Reading a nanobody interface on MutM, swap by swap

The surface this nanobody covers on MutM, the DNA repair enzyme formamidopyrimidine-DNA glycosylase, is made of short strands, their neighboring loops and the end of a helix. It mixes charged side chains with nonpolar patches and exposed backbone.

The target, from Alphaproteobacteria: MPELPEVETVRRGLIPAMEGRRIISAQLRRKDLRFAFPDRMAERLTGTRVERLDRRAKYLLARLGSGETLLMHLGMSGRFSITADDLARQPGDFVYAPAANPAHDHVVLQLEGGATVTYNDPRRFGFMTLFETAQEASHPFLAPLGTSTEKFRTSCSKFSPTGMPS

The starting nanobody: EVQLQASGGGFVQPGGSLRLSCAASGATSNTIYMGWFRQAPGKEREFVSAILLEGGTSHYYADSVKGRFTISRDNSKNTVYLQMNSLRAEDTATYYCAWRVDTGGGRLELYWGQGTQVTVSS

Backbone model:
Amino acid sequence: MPELPEVETVRRGLIPAMEGRRIISAQLRRKDLRFAFPDRMAERLTGTRVERLDRRAKYLLARLGSGETLLMHLGMSGRFSITADDLARQPGDFVYAPAANPAHDHVVLQLEGGATVTYNDPRRFGFMTLFETAQEASHPFLAPLGTSTEKFRTSCSKFSPTGMPS
Amino acid sequence: EVQLQASGGGFVQPGGSLRLSCAASGATSNTIYMGWFRQAPGKEREFVSAILLEGGTSHYYADSVKGRFTISRDNSKNTVYLQMNSLRAEDTATYYCAWRVDTGGGRLELYWGQGTQVTVSS
Repeated sequence: MPELPEVETVRRGLIPAMEGRRIISAQLRRKDLRFAFPDRMAERLTGTRVERLDRRAKYLLARLGSGETLLMHLGMSGRFSITADDLARQPGDFVYAPAANPAHDHVVLQLEGGATVTYNDPRRFGFMTLFETAQEASHPFLAPLGTSTEKFRTSCSKFSPTGMPS
Repeated sequence: EVQLQASGGGFVQPGGSLRLSCAASGATSNTIYMGWFRQAPGKEREFVSAILLEGGTSHYYADSVKGRFTISRDNSKNTVYLQMNSLRAEDTATYYCAWRVDTGGGRLELYWGQGTQVTVSS
């Protein structure tokens, strides 16, 4: 069984390298993981700020200054590593993947401040998608979660008894 | 709306130099990012260099071009340049410029120029 970091632990580990930083470049080394990468994903990420890293259930959500959100699901074997040009100046948490095979490095991001964040996924069961942040409430992966969230935040839900599942 | 015109490509022998230009027209006053990318046949488009104009001016380079390429700009002409020295066969590609500009509404728009061909061959 693959040993995956808890998604919240991954989110916290990425924050020092990514949150508040512009993506200087994005390199996609494949056209797909479990699903095809979004059309022109590298272009859509380039030059925009990662405004905040959020989590909803098993999804990491990078809120971008372009008005889009990058949704990332790690699957069973997806993991991140962080390398920095100046470790003494930015010693942040290392999300370290011992013995990771670089042949499975599929997405490489260079961040303002010198960090490089690499997504590695030997089984390619993870996936990434981009969507307009304003459309999150209707996004197929997130809408079921929003029903539970809406129960606690608003009064408007089709299944809105207290304790509604999912 | 922003339009970008890239130029300066050509044929050059290994070890030679070229200077690319990317001139912008339109609503460019809130430009945040000016970058160069390249795409060789059969490969994905890859990052080459960028200037980031937020919180001062910062310059970034892909590892493969550090020490050989220099990015610069001329604000008075709304133009970004890429000086390419010590060119190698591996630098052969179509080069594209890209700008991120705040055009209002709180979002940064991404604009691309048309490519200019760089060929490094004996």

Every structure and binding outcome here is a computed prediction, untested by experiment. Residues are numbered sequentially along each chain, without an antibody scheme. All swaps are in the nanobody, and each variant is compared with the baseline, the best design so far.

What does Y33N, in CDR1, do? Result: predicted affinity is far lower, and the variant cannot be placed reliably on the target. The tyrosine lies against MutM's I24, T46 and G47 and hydrogen bonds to the I24 backbone. Asparagine can hydrogen bond too, but is probably too short to do so here.

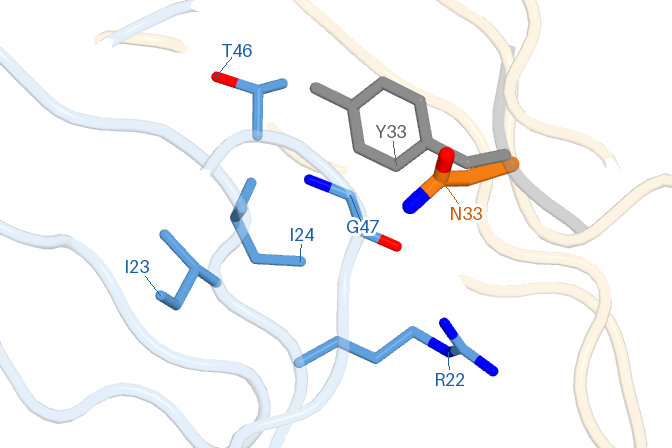
Y33N laid onto the earlier pose near target R22, I24, T46 and G47, with the old side chain gray, the new one orange and target residues blue. Each close-up shows one of several predicted models, with close polar atoms joined by dashes; only those that persist from model to model count as bonds in the text.

How does Y33F fare? Result: predicted affinity is much lower, with no dependable pose. Phenylalanine keeps the ring and drops only the hydroxyl, which suggests that the hydrogen bond to MutM's I24 backbone is important.

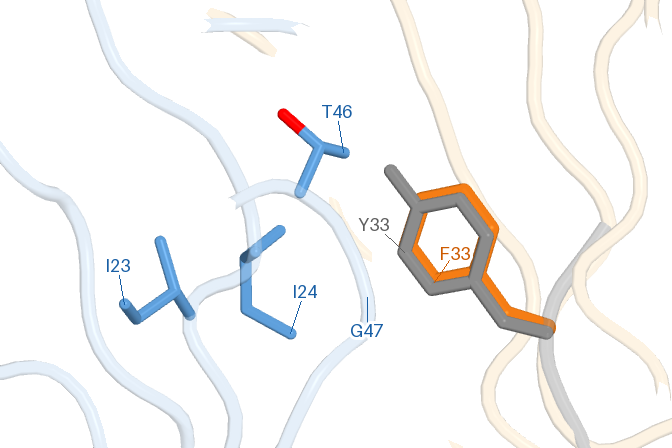
Y33F beside target I23, I24, T46 and G47.

What about L110F, in CDR3? Result: predicted affinity is far higher, and this becomes the baseline. Leucine touches MutM's E43, while the larger ring also reaches T46, plausibly filling that space better. Nanobody W112 gains a hydrogen bond to target E43, although nanobody F37 loses touch with target T46 and nanobody R45 loses its salt bridge to E43.

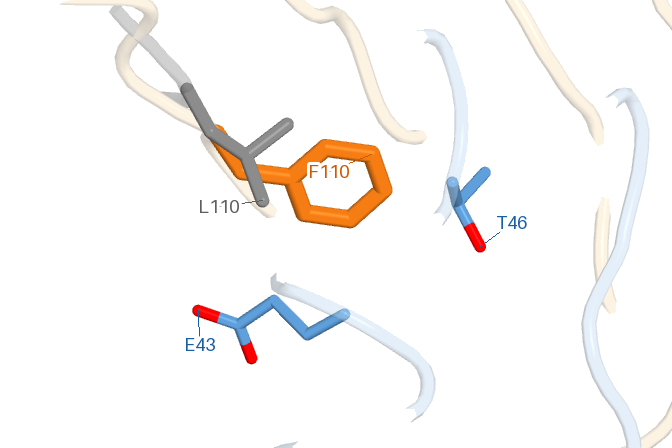
L110F beside target E43 and T46.

What happens with F110I? Result: predicted affinity is much lower. Isoleucine only grazes MutM's E43 and T46, and the hydrogen bond from nanobody W112 disappears. The nanobody's F37 and R45 regain their contacts, but apparently cannot make up the difference.

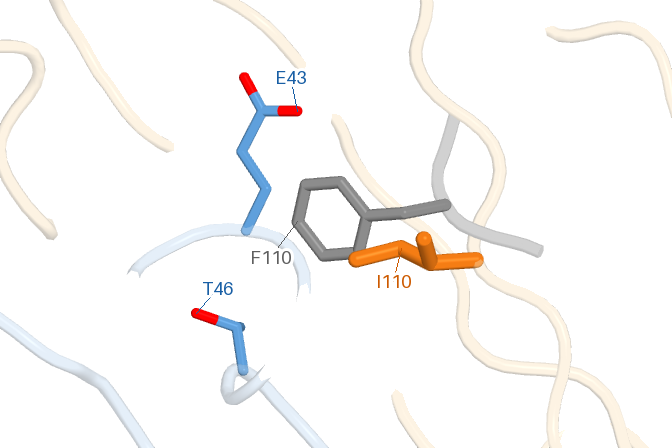
F110I beside target E43 and T46.

How about L108S, also in CDR3? Result: predicted affinity is higher, so the serine joins F110 in the baseline. Leucine rests against MutM's S66, whereas serine just brushes T48, G65 and S66. Nanobody R100 recovers a hydrogen bond to the target's R44 backbone. A small polar residue may suit this polar surface and let CDR3 settle.

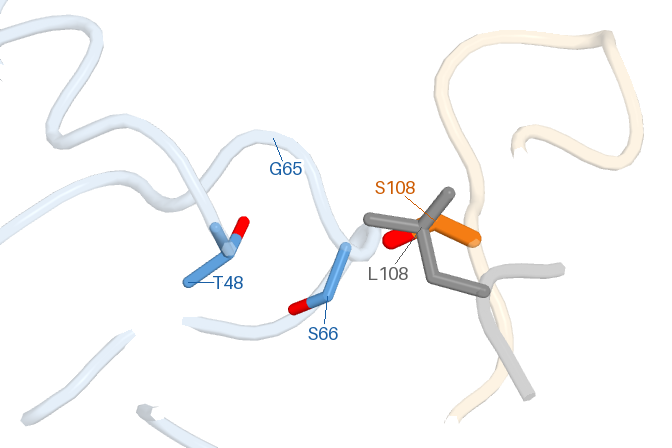
L108S beside target T48, G65 and S66.

Where does F110V land? Result: predicted affinity is far lower, and the docking becomes uncertain. Valine is probably too short to replace the ring against MutM's E43 and T46. Like isoleucine, it branches close to the backbone, a shape that may fit poorly here.

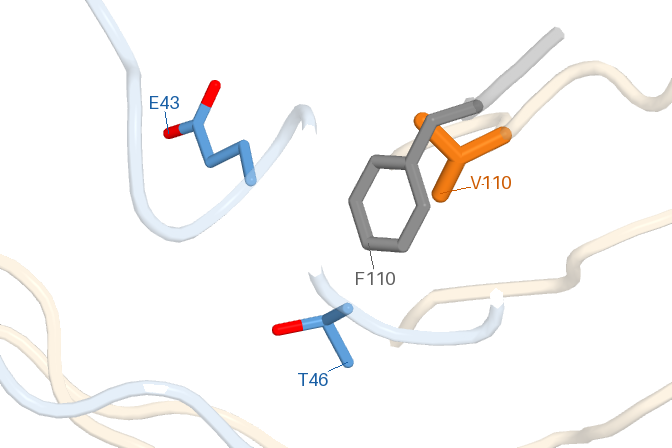
F110V beside target E43 and T46.

What does Y33M+L52M, spanning CDR1 and CDR2, do? Result: predicted affinity is much lower, without a trustworthy pose. Methionine at 33 lacks tyrosine's ring and hydroxyl, while at 52 it replaces a leucine lying against MutM's R22 and E112. The earlier variants make position 33 a suspect, but the effects cannot be separated.

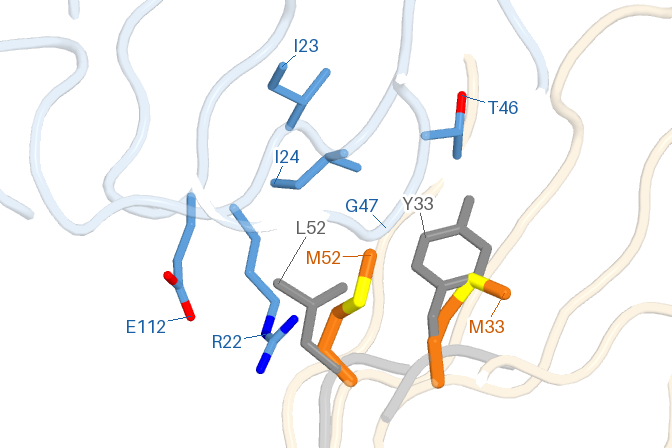
Y33M+L52M among target R22, I24, T46, G47 and E112.

How does L52N+S108G fare? Result: predicted affinity is far lower, and no convincing complex forms in the model. Asparagine puts a polar group where leucine meets MutM's R22 and E112, and glycine may loosen CDR3 near target S66. Either swap could be responsible.

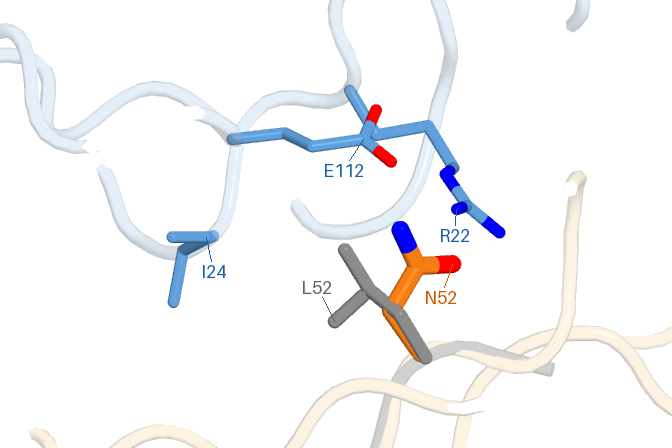
L52N laid onto the earlier pose near target R22, I24 and E112.

What about I32Y+F110L, in CDR1 and CDR3? Result: predicted affinity is higher, and the baseline now carries Y32, S108 and the original L110. Like the isoleucine before it, Y32 only skims MutM's R22. Leucine keeps contact with target E43 but gives up T46, and nanobody W112 loses its hydrogen bond. Meanwhile, the nanobody's F37 and R45 recover their contacts, and its D102 gains a salt bridge to target R22.

That new bridge may help, but neither swap can be credited alone. Since phenylalanine beat leucine earlier, the preference at 110 may depend on the rest of the design.

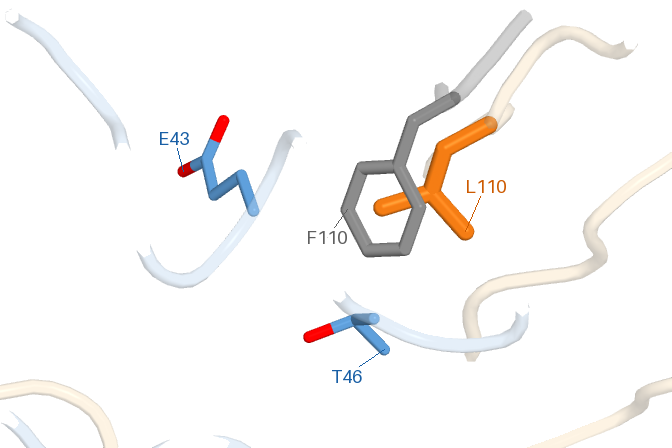
F110L beside target E43 and T46.

What happens with R100Y, in CDR3? Result: predicted affinity is much lower, and the binding position is unresolved. Arginine hydrogen bonds to the backbone of MutM's E43 and T46 while lying along G47 and T48. A rigid tyrosine probably cannot copy that flexible reach toward the backbone oxygens at the helix end.

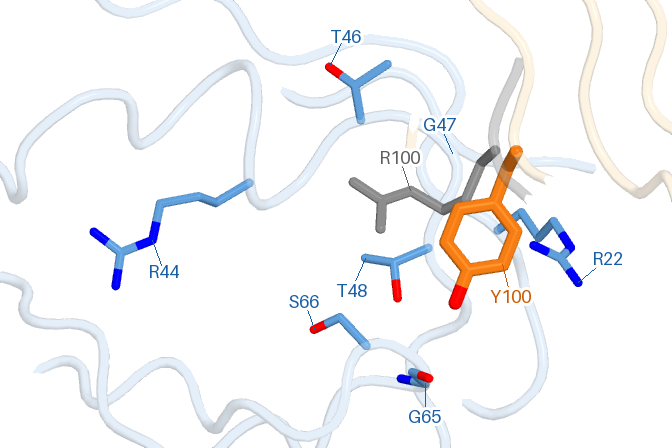
R100Y laid onto the earlier pose near target R44, T46, G47 and T48.

How about L52F, in CDR2? Result: predicted affinity is far lower, with no reliable fit. In this baseline, leucine nestles among MutM's R22, I24 and E112. Phenylalanine is also nonpolar, so its size or flat shape is the likely problem.

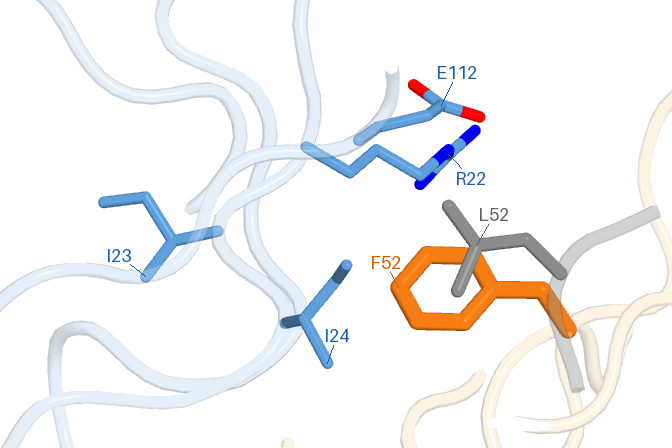
L52F beside target R22, I23, I24 and E112.

Where does Y33L land? Result: predicted affinity is much lower, and the pose is again in doubt. Leucine offers nonpolar bulk to MutM's I24, T46 and G47, but no side-chain hydrogen bond. All the swaps here are consistent with a need for both tyrosine's reach and its hydroxyl.

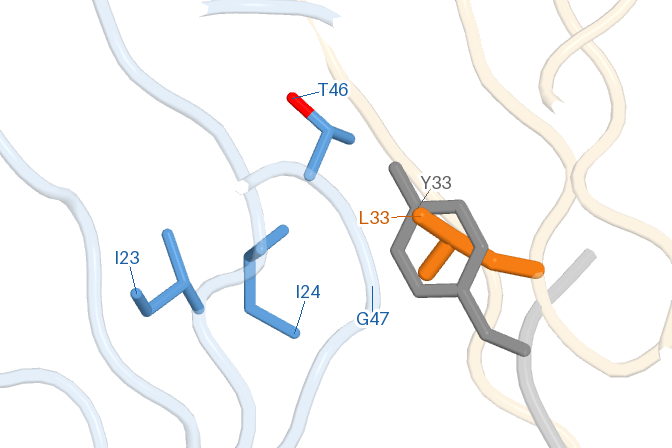
Y33L beside target I23, I24, T46 and G47.

What does E54M, in CDR2, do? Result: predicted affinity is far lower, and the model finds no secure placement. Glutamate forms salt bridges with MutM's R22 and R49, although it also sits near the like-charged E112. Neutral methionine removes both attraction and repulsion, and the attraction seems to matter more.

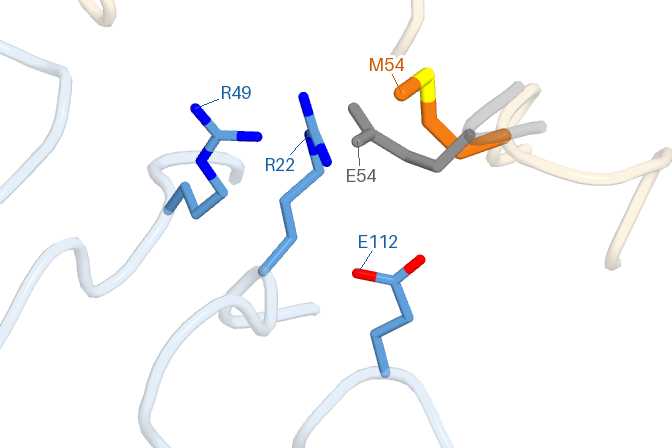
E54M beside target R22, R49 and E112.

How does E54R+S108F fare? Result: predicted affinity is much lower, with no credible docking. Arginine brings positive charge toward MutM's R22 and R49, while phenylalanine adds bulk near S66, where serine outdid leucine. Both are plausible costs, and this variant isolates neither.

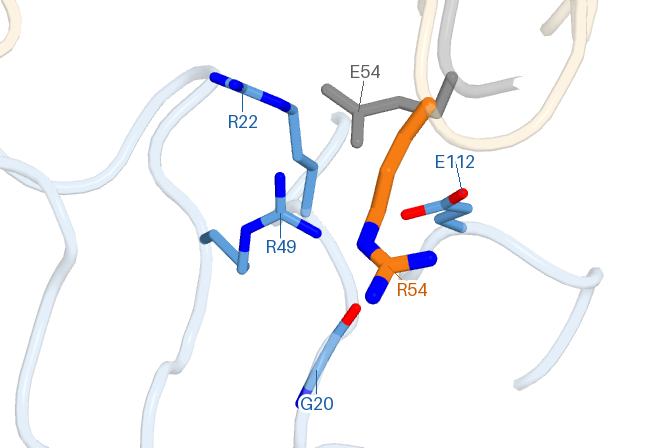
E54R laid onto the earlier pose near target G20, R22, R49 and E112.

What about G106F, in CDR3? Result: predicted affinity is lower. Glycine sits lightly against MutM's G65, S66 and G67, and the variant gains a backbone-to-backbone hydrogen bond with G67. The contacts do not explain the drop, though the loop may benefit from glycine's flexibility.

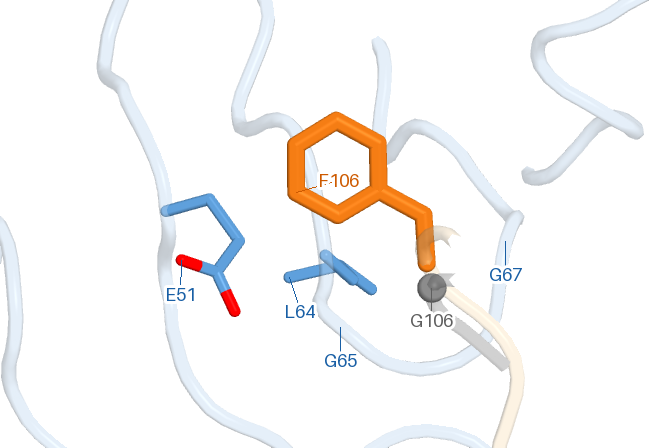
G106F near target E51, L64, G65 and G67.

What happens with R107E, next door? Result: predicted affinity is lower. Arginine's salt bridge to MutM's E132 is gone, and glutamate merely grazes S66. Nanobody R45 also loses its bridge to target E43, and nanobody D63 ends up near the like-charged target D85. These electrostatic costs seem to outweigh a new backbone hydrogen bond between nanobody G106 and target G67.

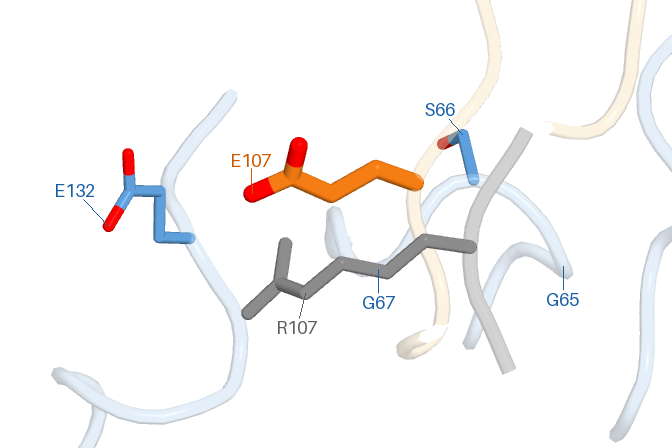
R107E near target G65, S66, G67 and E132.

Where does L52Y land? Result: predicted affinity is far lower, and the complex cannot be modelled with confidence. As with phenylalanine, a ring probably fits poorly in leucine's place among MutM's R22, I24 and E112, and the hydroxyl offers no rescue.

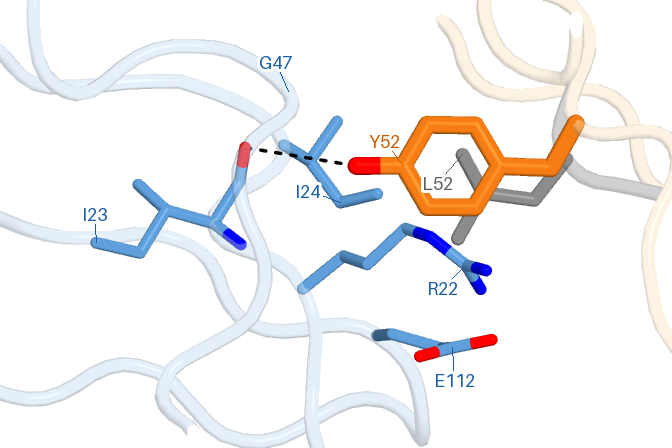
L52Y beside target R22, I23, I24, G47 and E112.

The best design overall differs from the start by I32Y+L108S, with position 110 back at leucine. Its predicted affinity is far higher than the starting nanobody's, and its interface is modelled confidently.

The final nanobody: EVQLQASGGGFVQPGGSLRLSCAASGATSNTYYMGWFRQAPGKEREFVSAILLEGGTSHYYADSVKGRFTISRDNSKNTVYLQMNSLRAEDTATYYCAWRVDTGGGRSELYWGQGTQVTVSS

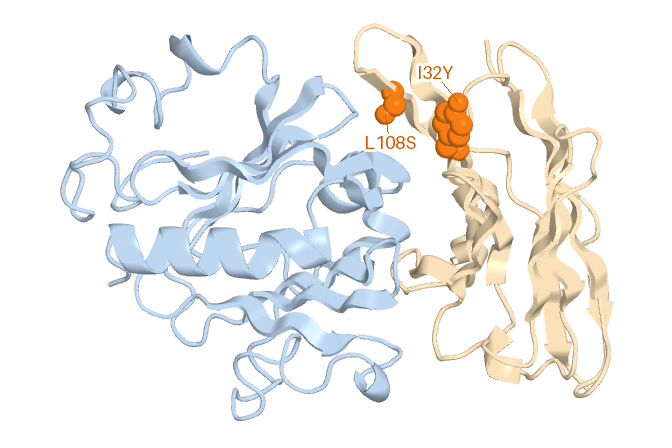
The final complex, with the target pale blue, the nanobody pale orange and side chains that differ from the start as orange spheres.

So what does MutM want from a binder? The predictions favor side chains that reach its exposed backbone: tyrosine at nanobody position 33 for target I24, and arginine at 100 for target E43 and T46. They favor a compact leucine at 52 and complementary charges, with nanobody E54 facing target R22 and R49, and nanobody R107 facing target E132. The nanobody's D102 and R45 add salt bridges, and its F37, F47, Y60 and W112 supply framework contacts, though none of these is tested by a swap.

In CDR3, the predictions favor glycine at 106, a small serine at 108 and, depending on context, leucine or phenylalanine at 110. Y32 is supported only as part of a pair. They argue against replacing Y33 or R100, putting rings at 52 or 106, using isoleucine or valine at 110, removing the negative charge at 54, or reversing the charge at 107.